Designing a minibinder for a YbaY family lipoprotein

The target is a YbaY family lipoprotein, or possibly one domain of it, from an unclassified Isoptericola. Its site spans several strands and neighbouring loops, mixing hydrophobic and charged side chains.

Target sequence: MRVHARVFAADGAVPTPGASVTVRVLDVSRADASSVRLAETSRDVDAVDGPDGGVVVDLDLTAPDPRADCAVAAHVDVDGSGDVTPGDLVTVQHVGLDLGADEQTLDVPVRRVAG

Starting 72-residue binder: GSSSYDRVYLVPKKKDGTVDLPDANAVPSNDIKKFIKFMKKIHGPKITDEVAKALAESLIKDGYVFVYVKVN

Folding the sequences together gives this model.
């Protein structure tokens, strides 16, 4: 399965060149357990990918069980800490995955962590 | 219920104080504890409870409402 994640700031802010964008695909089927990481990819923001400020991150993964519940989450790491810190942008809502698709494009919104 | 995990959606509050629900079973609430649980689920150890709480408070202050959908 191939996923093209378009990471964009839902408030219209543009990702800063030099920031690191990480996208994770997760199996969240077990409510009482930690999520299972199915895929994770990071890239640097070299330049703005257009007026909407989207950054495309491509992921490959083994197709999940079609009965699974999956989520996609993004983190824009501005300070290089690796942790979610004030000034970063993160996904704050459920972004679903089409488990029947061989290839898909997803819009993955992020929002600034206030500090 | 069979699950303690809820999907979270972020919905702007309209001028009349109402929200558009993304799902017929969606429940609007500013329950910060459920939001923190969701954030810990999707970001794992990268996010602390304190950072997730601060983010929730900021989003509420900015005029957003959390909408929860139970996954079964």
């Amino acid at each position: 399965m191939r996923v093209h994640a378009r990471v964009f700031a839902a408030d219209g802010a543009v990702p800063t060149p030099g920031a690191s964008v990480t996208v994770r695909v997760l199996d969240v089927s077990r409510a009482d357990a930690s999520s299972v990481r199915l895929a994770e990819t990071s890239r640097d923001v070299d330049a703005v990918d257009g007026p909407d400020g989207g950054v495309v991150v491509d992921l490959d993964l083994t197709a999940p069980d079609p009965r699974a519940d999956c989520a996609v989450a993004a983190h824009v790491d501005v300070d290089g800490s690796g942790d979610v810190t004030p000034g970063d942008l993160v996904t704050v809502q459920h972004v679903g995955l089409d488990l029947g698709a061989d290839e898909q494009t997803l819009d993955v919104p992020v929002r600034r962590v206030a500090g | 219920g069979s699950s303690s995990y809820d999907r979270v959606y972020l919905v702007p509050k309209k001028k009349d104080g109402t929200v558009d629900l993304p799902d017929a079973n969606a429940v609007p609430s500013n329950d910060i504890k459920k939001f923190i649980k969701f954030m810990k689920k999707i970001h794992g150890p990268k996010i602390t409870d304190e950072v997730a709480k601060a983010l929730a408070e900021s989003l509420i202050k900015d005029g957003y409402v959390f909408v929860y959908v139970k996954v079964n």

Every structure, gain, loss and unchanged result here is estimated by computation rather than measured. Each step mutates the parent, meaning the best binder so far. Mutations come in groups, so their individual effects can only be inferred.

Step 1. What follows from changing the binder's K to N at position 41, H to Y at 43, K to L at 46 and L to S at 59?

Prediction: The set is expected to be neutral, and the parent stays. Binder N41 loses hydrogen bonds to the backbone of target R30 and A33, while binder Y43 newly reaches target A74 and V84, perhaps compensating.

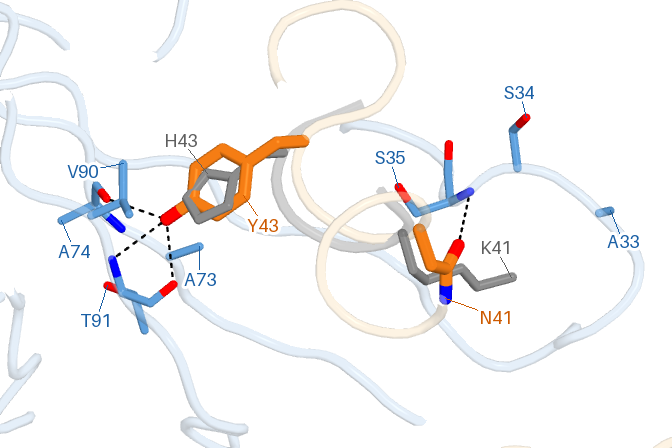
K to N at position 41 and H to Y at 43 near target S35, A74 and T91, with old side chains gray, new ones orange and target residues blue. These views use one predicted model apiece and draw its polar contacts as dashes; some don't hold up in repeat predictions, and the text doesn't count them.

Step 2. What about S to T at position 4, Y to H at 5, L to V at 10 and Y to K at 64?

Prediction: These mutations are expected to help, and all four carry forward. On the binder's first strand, Y5 only packs, whereas H5 also hydrogen-bonds to target D69 and the V28 and S29 backbone. A compact polar ring seems to suit these loops. Binder V10 meets target V92 and Q93, although K64 gives up a hydrogen bond to target R111.

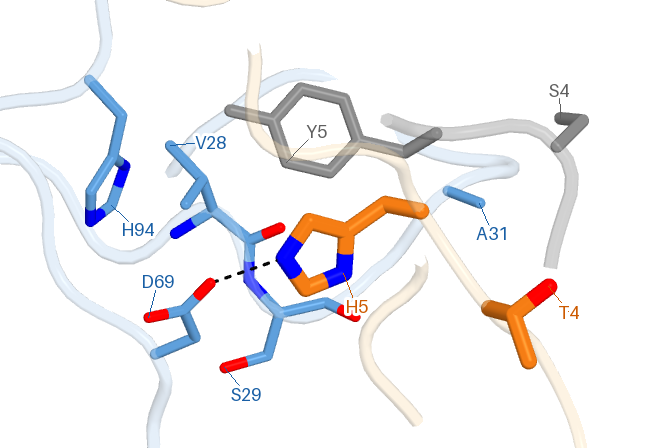
Y to H at position 5 and S to T at 4, with target V28, S29, A31 and D69.

Step 3. How do V to S at position 10, F to M at 35, K to F at 41 and S to E at 58 fare?

Prediction: They are expected to hurt greatly. Binder S10 loses packing against target V92, and binder F41, lacking lysine's amine, drops the hydrogen bonds to target R30 and A33.

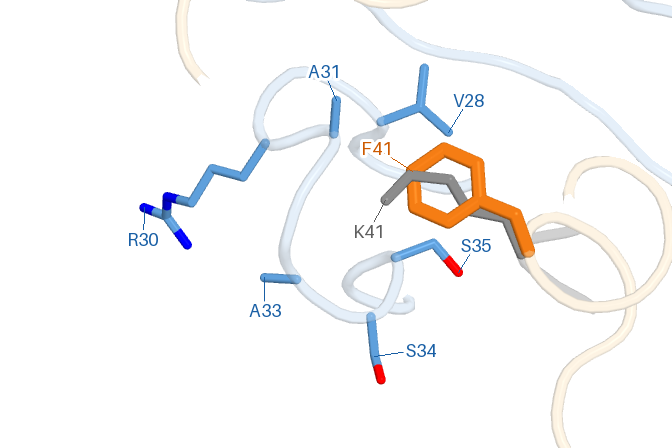
K to F at position 41, with target V28, R30 and A33.

Step 4. What comes of S to A at position 3, G to D at 44 and V to I at 51?

Prediction: The trio is predicted to be beneficial and gives the new parent. On the binder's second helix, the larger I51 keeps target V113 and adds P86, plausibly filling hydrophobic space. Binder D44 gains a backbone hydrogen bond to target R24 as binder H43 loses one.

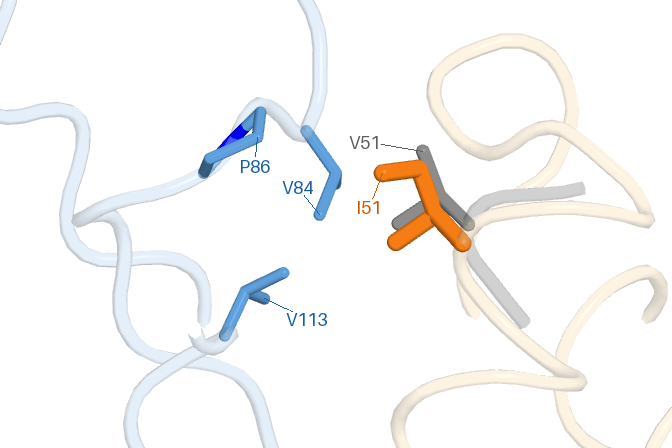
V to I at position 51, with target V84, P86 and V113.

Step 5. What about F to K at position 35, K to I at 41, I to V at 51 and L to E at 55?

Prediction: A strongly deleterious effect is expected. No reliable bound arrangement emerges, possibly because charges replace two hydrophobic side chains that cover target V92.

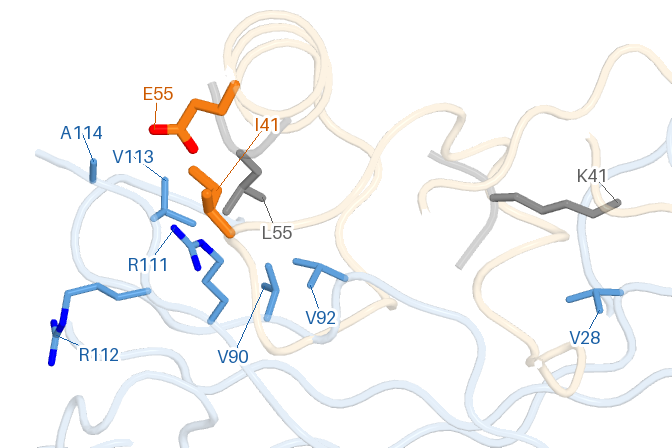
K to I at position 41 and L to E at 55, overlaid on the parent's pose near target V28, V92 and V113.

Step 6. How do K to R at position 37, K to E at 46, L to F at 55 and D to E at 62 fare?

Prediction: They are expected to hurt. Binder E46 forms salt bridges with target R24 and R37, and binder F55 packs more widely. Despite a lost hydrogen bond to target H75, the contacts offer no clear explanation.

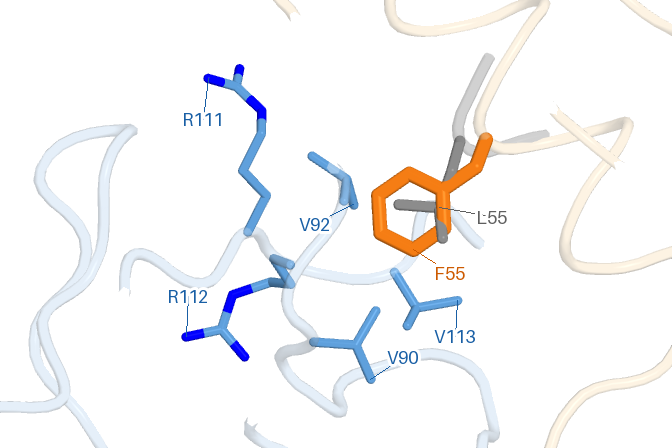
L to F at position 55, with target V90, V92 and V113.

Step 7. What follows from T to K at position 4, H to Y at 43, D to K at 44 and I to E at 60?

Prediction: This set is predicted to be deleterious. Binder K44 loses the backbone bond to target R24, whose charge may repel it, and binder I42 loses packing against target A73 and T91.

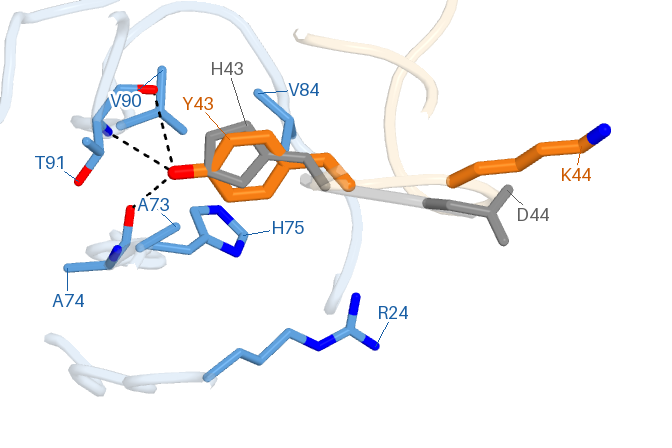
H to Y at position 43 and D to K at 44, with target R24, A74 and T91.

Step 8. What about H to F at position 5, R to W at 7 and Y to Q at 9?

Prediction: These are expected to hurt badly. Binder F5 cannot make histidine's hydrogen bonds, and uncharged W7 forfeits the salt bridge to target D69, suggesting that this acid prefers polar partners.

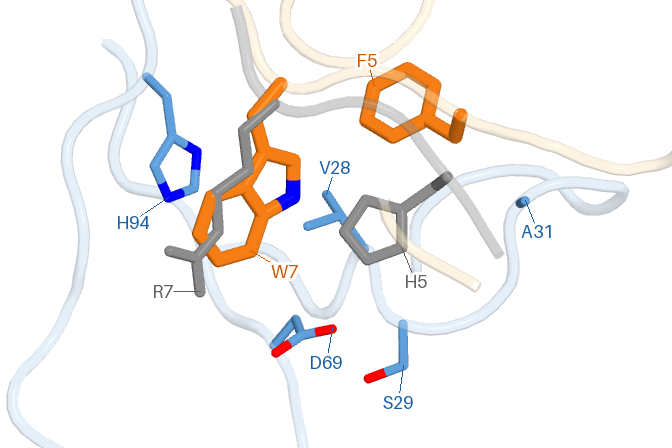
H to F at position 5 and R to W at 7, with target A31, D69 and H94.

Step 9. What comes of K to R at position 41, K to N at 46, I to L at 51 and V to K at 71?

Prediction: The predicted effect is deleterious. Binder R41 preserves lysine's hydrogen bonds, but packing thins: position 41 loses target S35, position 51 loses target V113 and position 71 only grazes target D69.

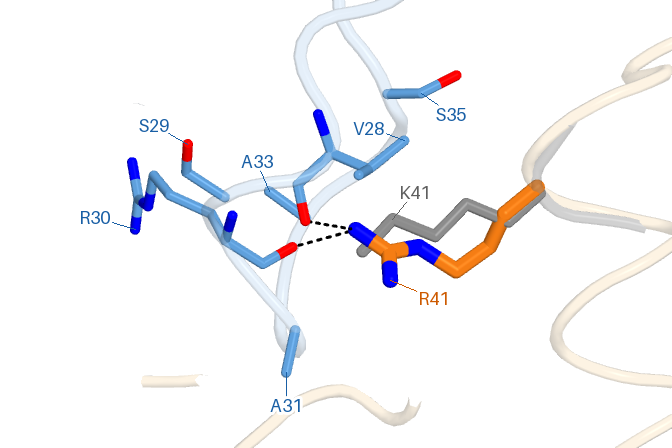
K to R at position 41, with target V28, R30 and S35.

Step 10. How do R to Q at position 7, F to L at 35, K to R at 37 and F to M at 38 fare?

Prediction: Together they are expected to hurt. Binder Q7 offers target D69 a hydrogen bond in place of a salt bridge, and the smaller binder L35 scarcely reaches target V92.

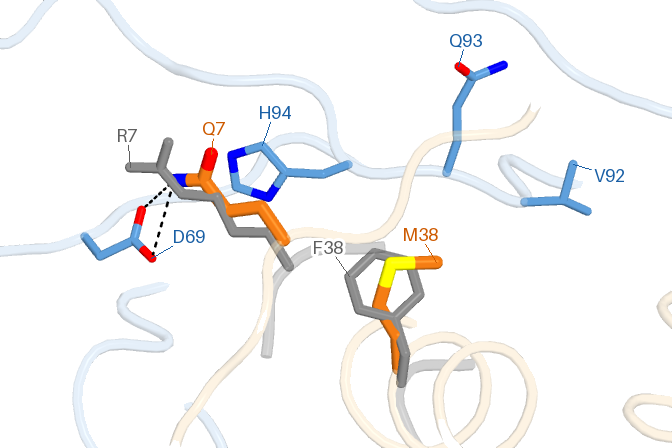
F to M at position 38 and R to Q at 7, with target D69, Q93 and H94.

Step 11. What about R to M at position 7, Y to Q at 9 and I to W at 42?

Prediction: The combination is predicted to be severely deleterious, and the binder cannot be placed with confidence. Methionine removes the charge facing target D69, and tryptophan may not fit where binder I42 meets target L26, A73 and T91.

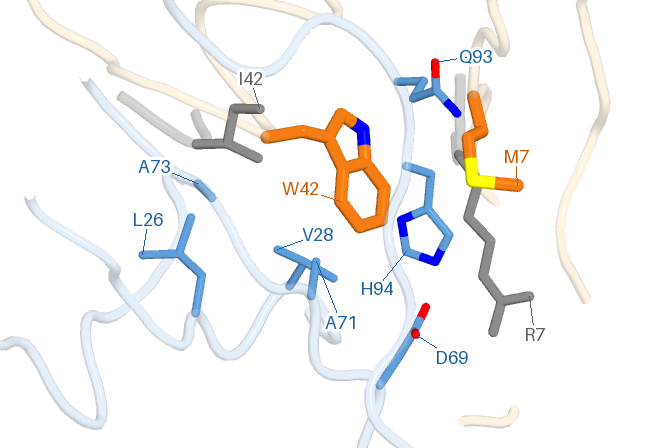
I to W at position 42 and R to M at 7, with target L26, D69 and A73.

Step 12. What follows from F to W at position 35, L to F at 55 and L to R at 59?

Prediction: This is expected to hurt. Both new rings still touch target V92, but binder R59 trades leucine's packing for a positive charge beside target R111, a likely repulsion.

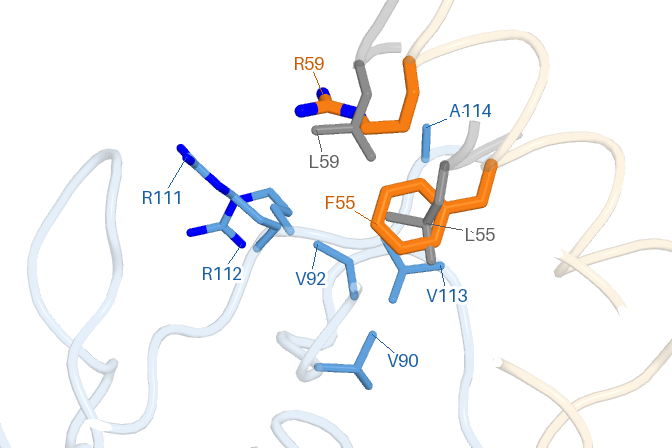
L to F at position 55 and L to R at 59, with target V92 and R111.

Step 13. How do Y to R at position 9, M to V at 39, I to F at 51 and L to W at 55 fare?

Prediction: They are predicted to be highly deleterious. The modelled complex is too uncertain to give contacts, though two bulky rings might crowd the surface around target V113.

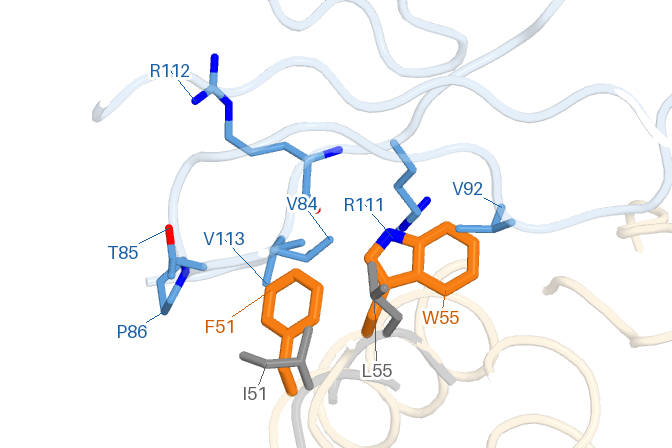
L to W at position 55 and I to F at 51, overlaid on the parent's pose near target P86, V92 and V113.

Step 14. What comes of V to Y at position 10, M to I at 39 and I to L at 47?

Prediction: A neutral result is expected, so the parent stays. Binder Y10 and I39 still cover target V92, and binder L47 still rests on target V84, largely preserving the hydrophobic contact.

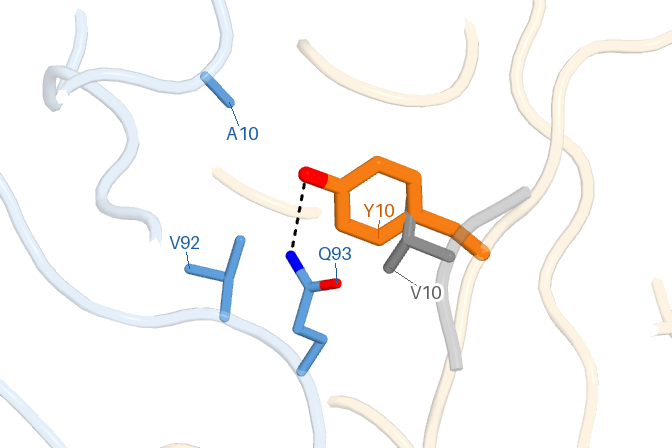
V to Y at position 10, with target V92 and Q93.

Step 15. What about R to I at position 7, F to Q at 35 and L to M at 59?

Prediction: These are predicted to be deleterious. Binder M59 keeps leucine's contacts, but I7 loses the salt bridge to target D69. Polar Q35 on the binder bonds to the backbone of target V92 instead of packing there.

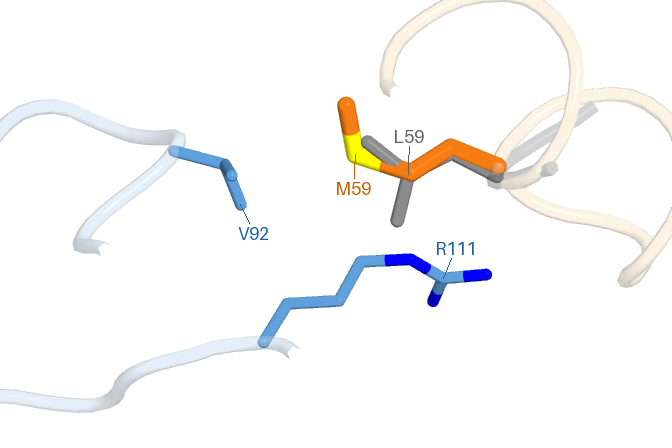
L to M at position 59, with target V92 and R111.

Step 16. What follows from S to K at position 2, Y to K at 9 and L to Y at 55?

Prediction: The set is expected to hurt greatly. Binder K9 loses tyrosine's packing against target H94. The bulkier binder Y55 reaches target D88 but may displace binder I51, which leaves target V113.

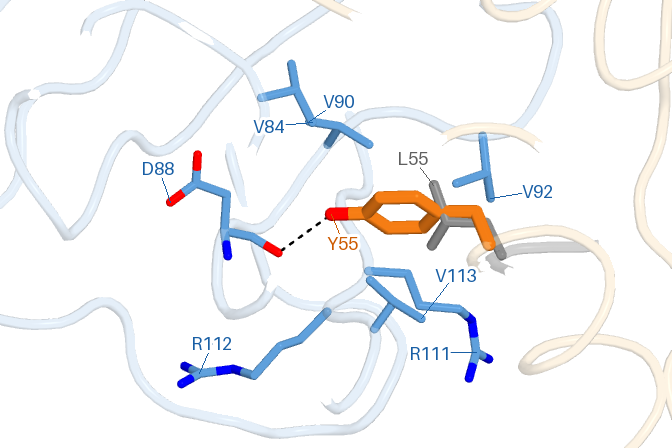
L to Y at position 55, with target D88, V92 and V113.

Step 17. How do G to W at position 1, K to Q at 41 and K to R at 46 fare?

Prediction: A large deleterious effect is predicted. Binder Q41 lets go of target V28, while binder R46 adds target T22 but stays near the like-charged target R24. These shifts hardly explain so large a drop.

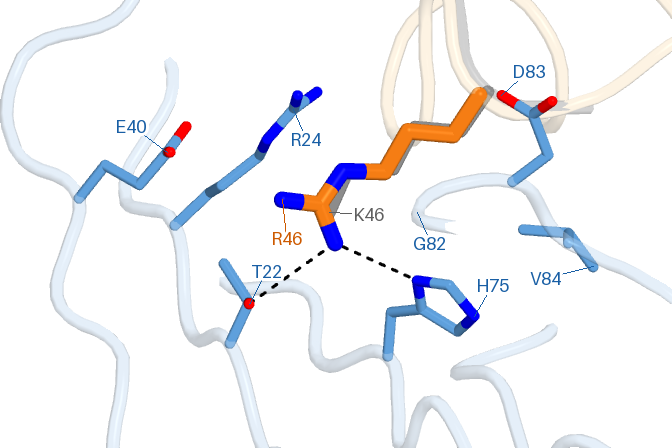
K to R at position 46, with target T22, R24 and H75.

Step 18. What about V to T at position 8, F to V at 35 and D to I at 62?

Prediction: They are expected to hurt severely. Binder T8 loses the backbone pairing with target H94, the short binder V35 misses target V92, and binder I62 cannot form a salt bridge with target R111.

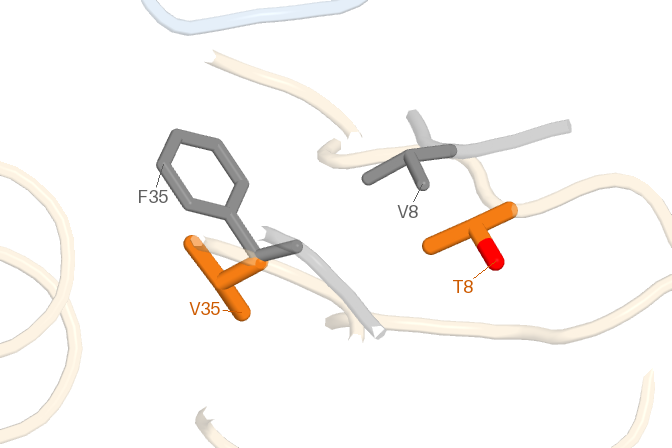
V to T at position 8 and F to V at 35, with the parent overlaid on the new pose and no target residue near enough to draw.

Step 19. What comes of S to K at position 2, Y to Q at 9 and D to E at 62?

Prediction: The group is predicted to be deleterious. Binder E62 keeps the salt bridge to target R111. Binder Q9 swaps ring packing on target H94 for a hydrogen bond to its backbone, possibly a poor trade.

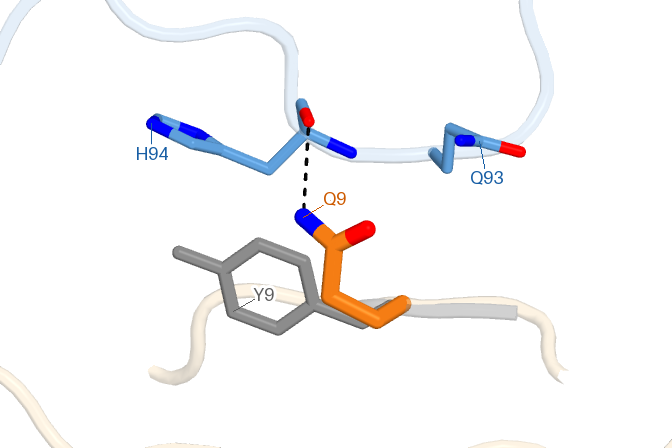
Y to Q at position 9, with target Q93 and H94.

The best design combines the mutations of steps 2 and 4. It is predicted to improve on the start, with a confidently modelled interface.

Final binder: GSATHDRVYVVPKKKDGTVDLPDANAVPSNDIKKFIKFMKKIHDPKITDEIAKALAESLIKDGKVFVYVKVN

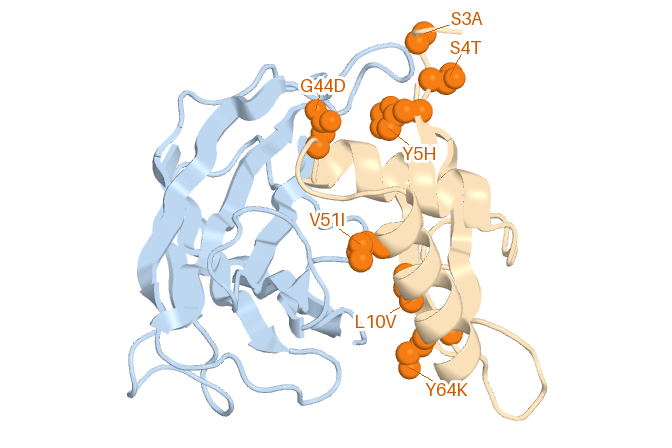
The final complex, with the target pale blue, the binder pale orange and side chains that differ from the start as orange spheres.

On the binder's first strand, the predictions favor a hydrogen-bonding H5 and a positive R7 facing target D69, with the V8 backbone and an aromatic Y9 against target H94. They favor hydrophobic cover over target V92 from binder F35 and L55, supported by positions 10, 39 and 59. Branched side chains suit binder positions 42 and 51, the latter spanning target P86 and V113. Around this core, binder K41 bonds to a target loop, and acidic binder D44 and D62 sit by target R24 and R111, respectively.

Binder positions 10, 39 and 47 appear to tolerate other hydrophobic residues. Every group that replaces binder R7, Y9, F35 or L55 fares worse, though none of these mutations is tested alone. The predictions argue against charges over target V92, positive residues beside target R111 and aromatic bulk at binder position 55, even when it adds contacts.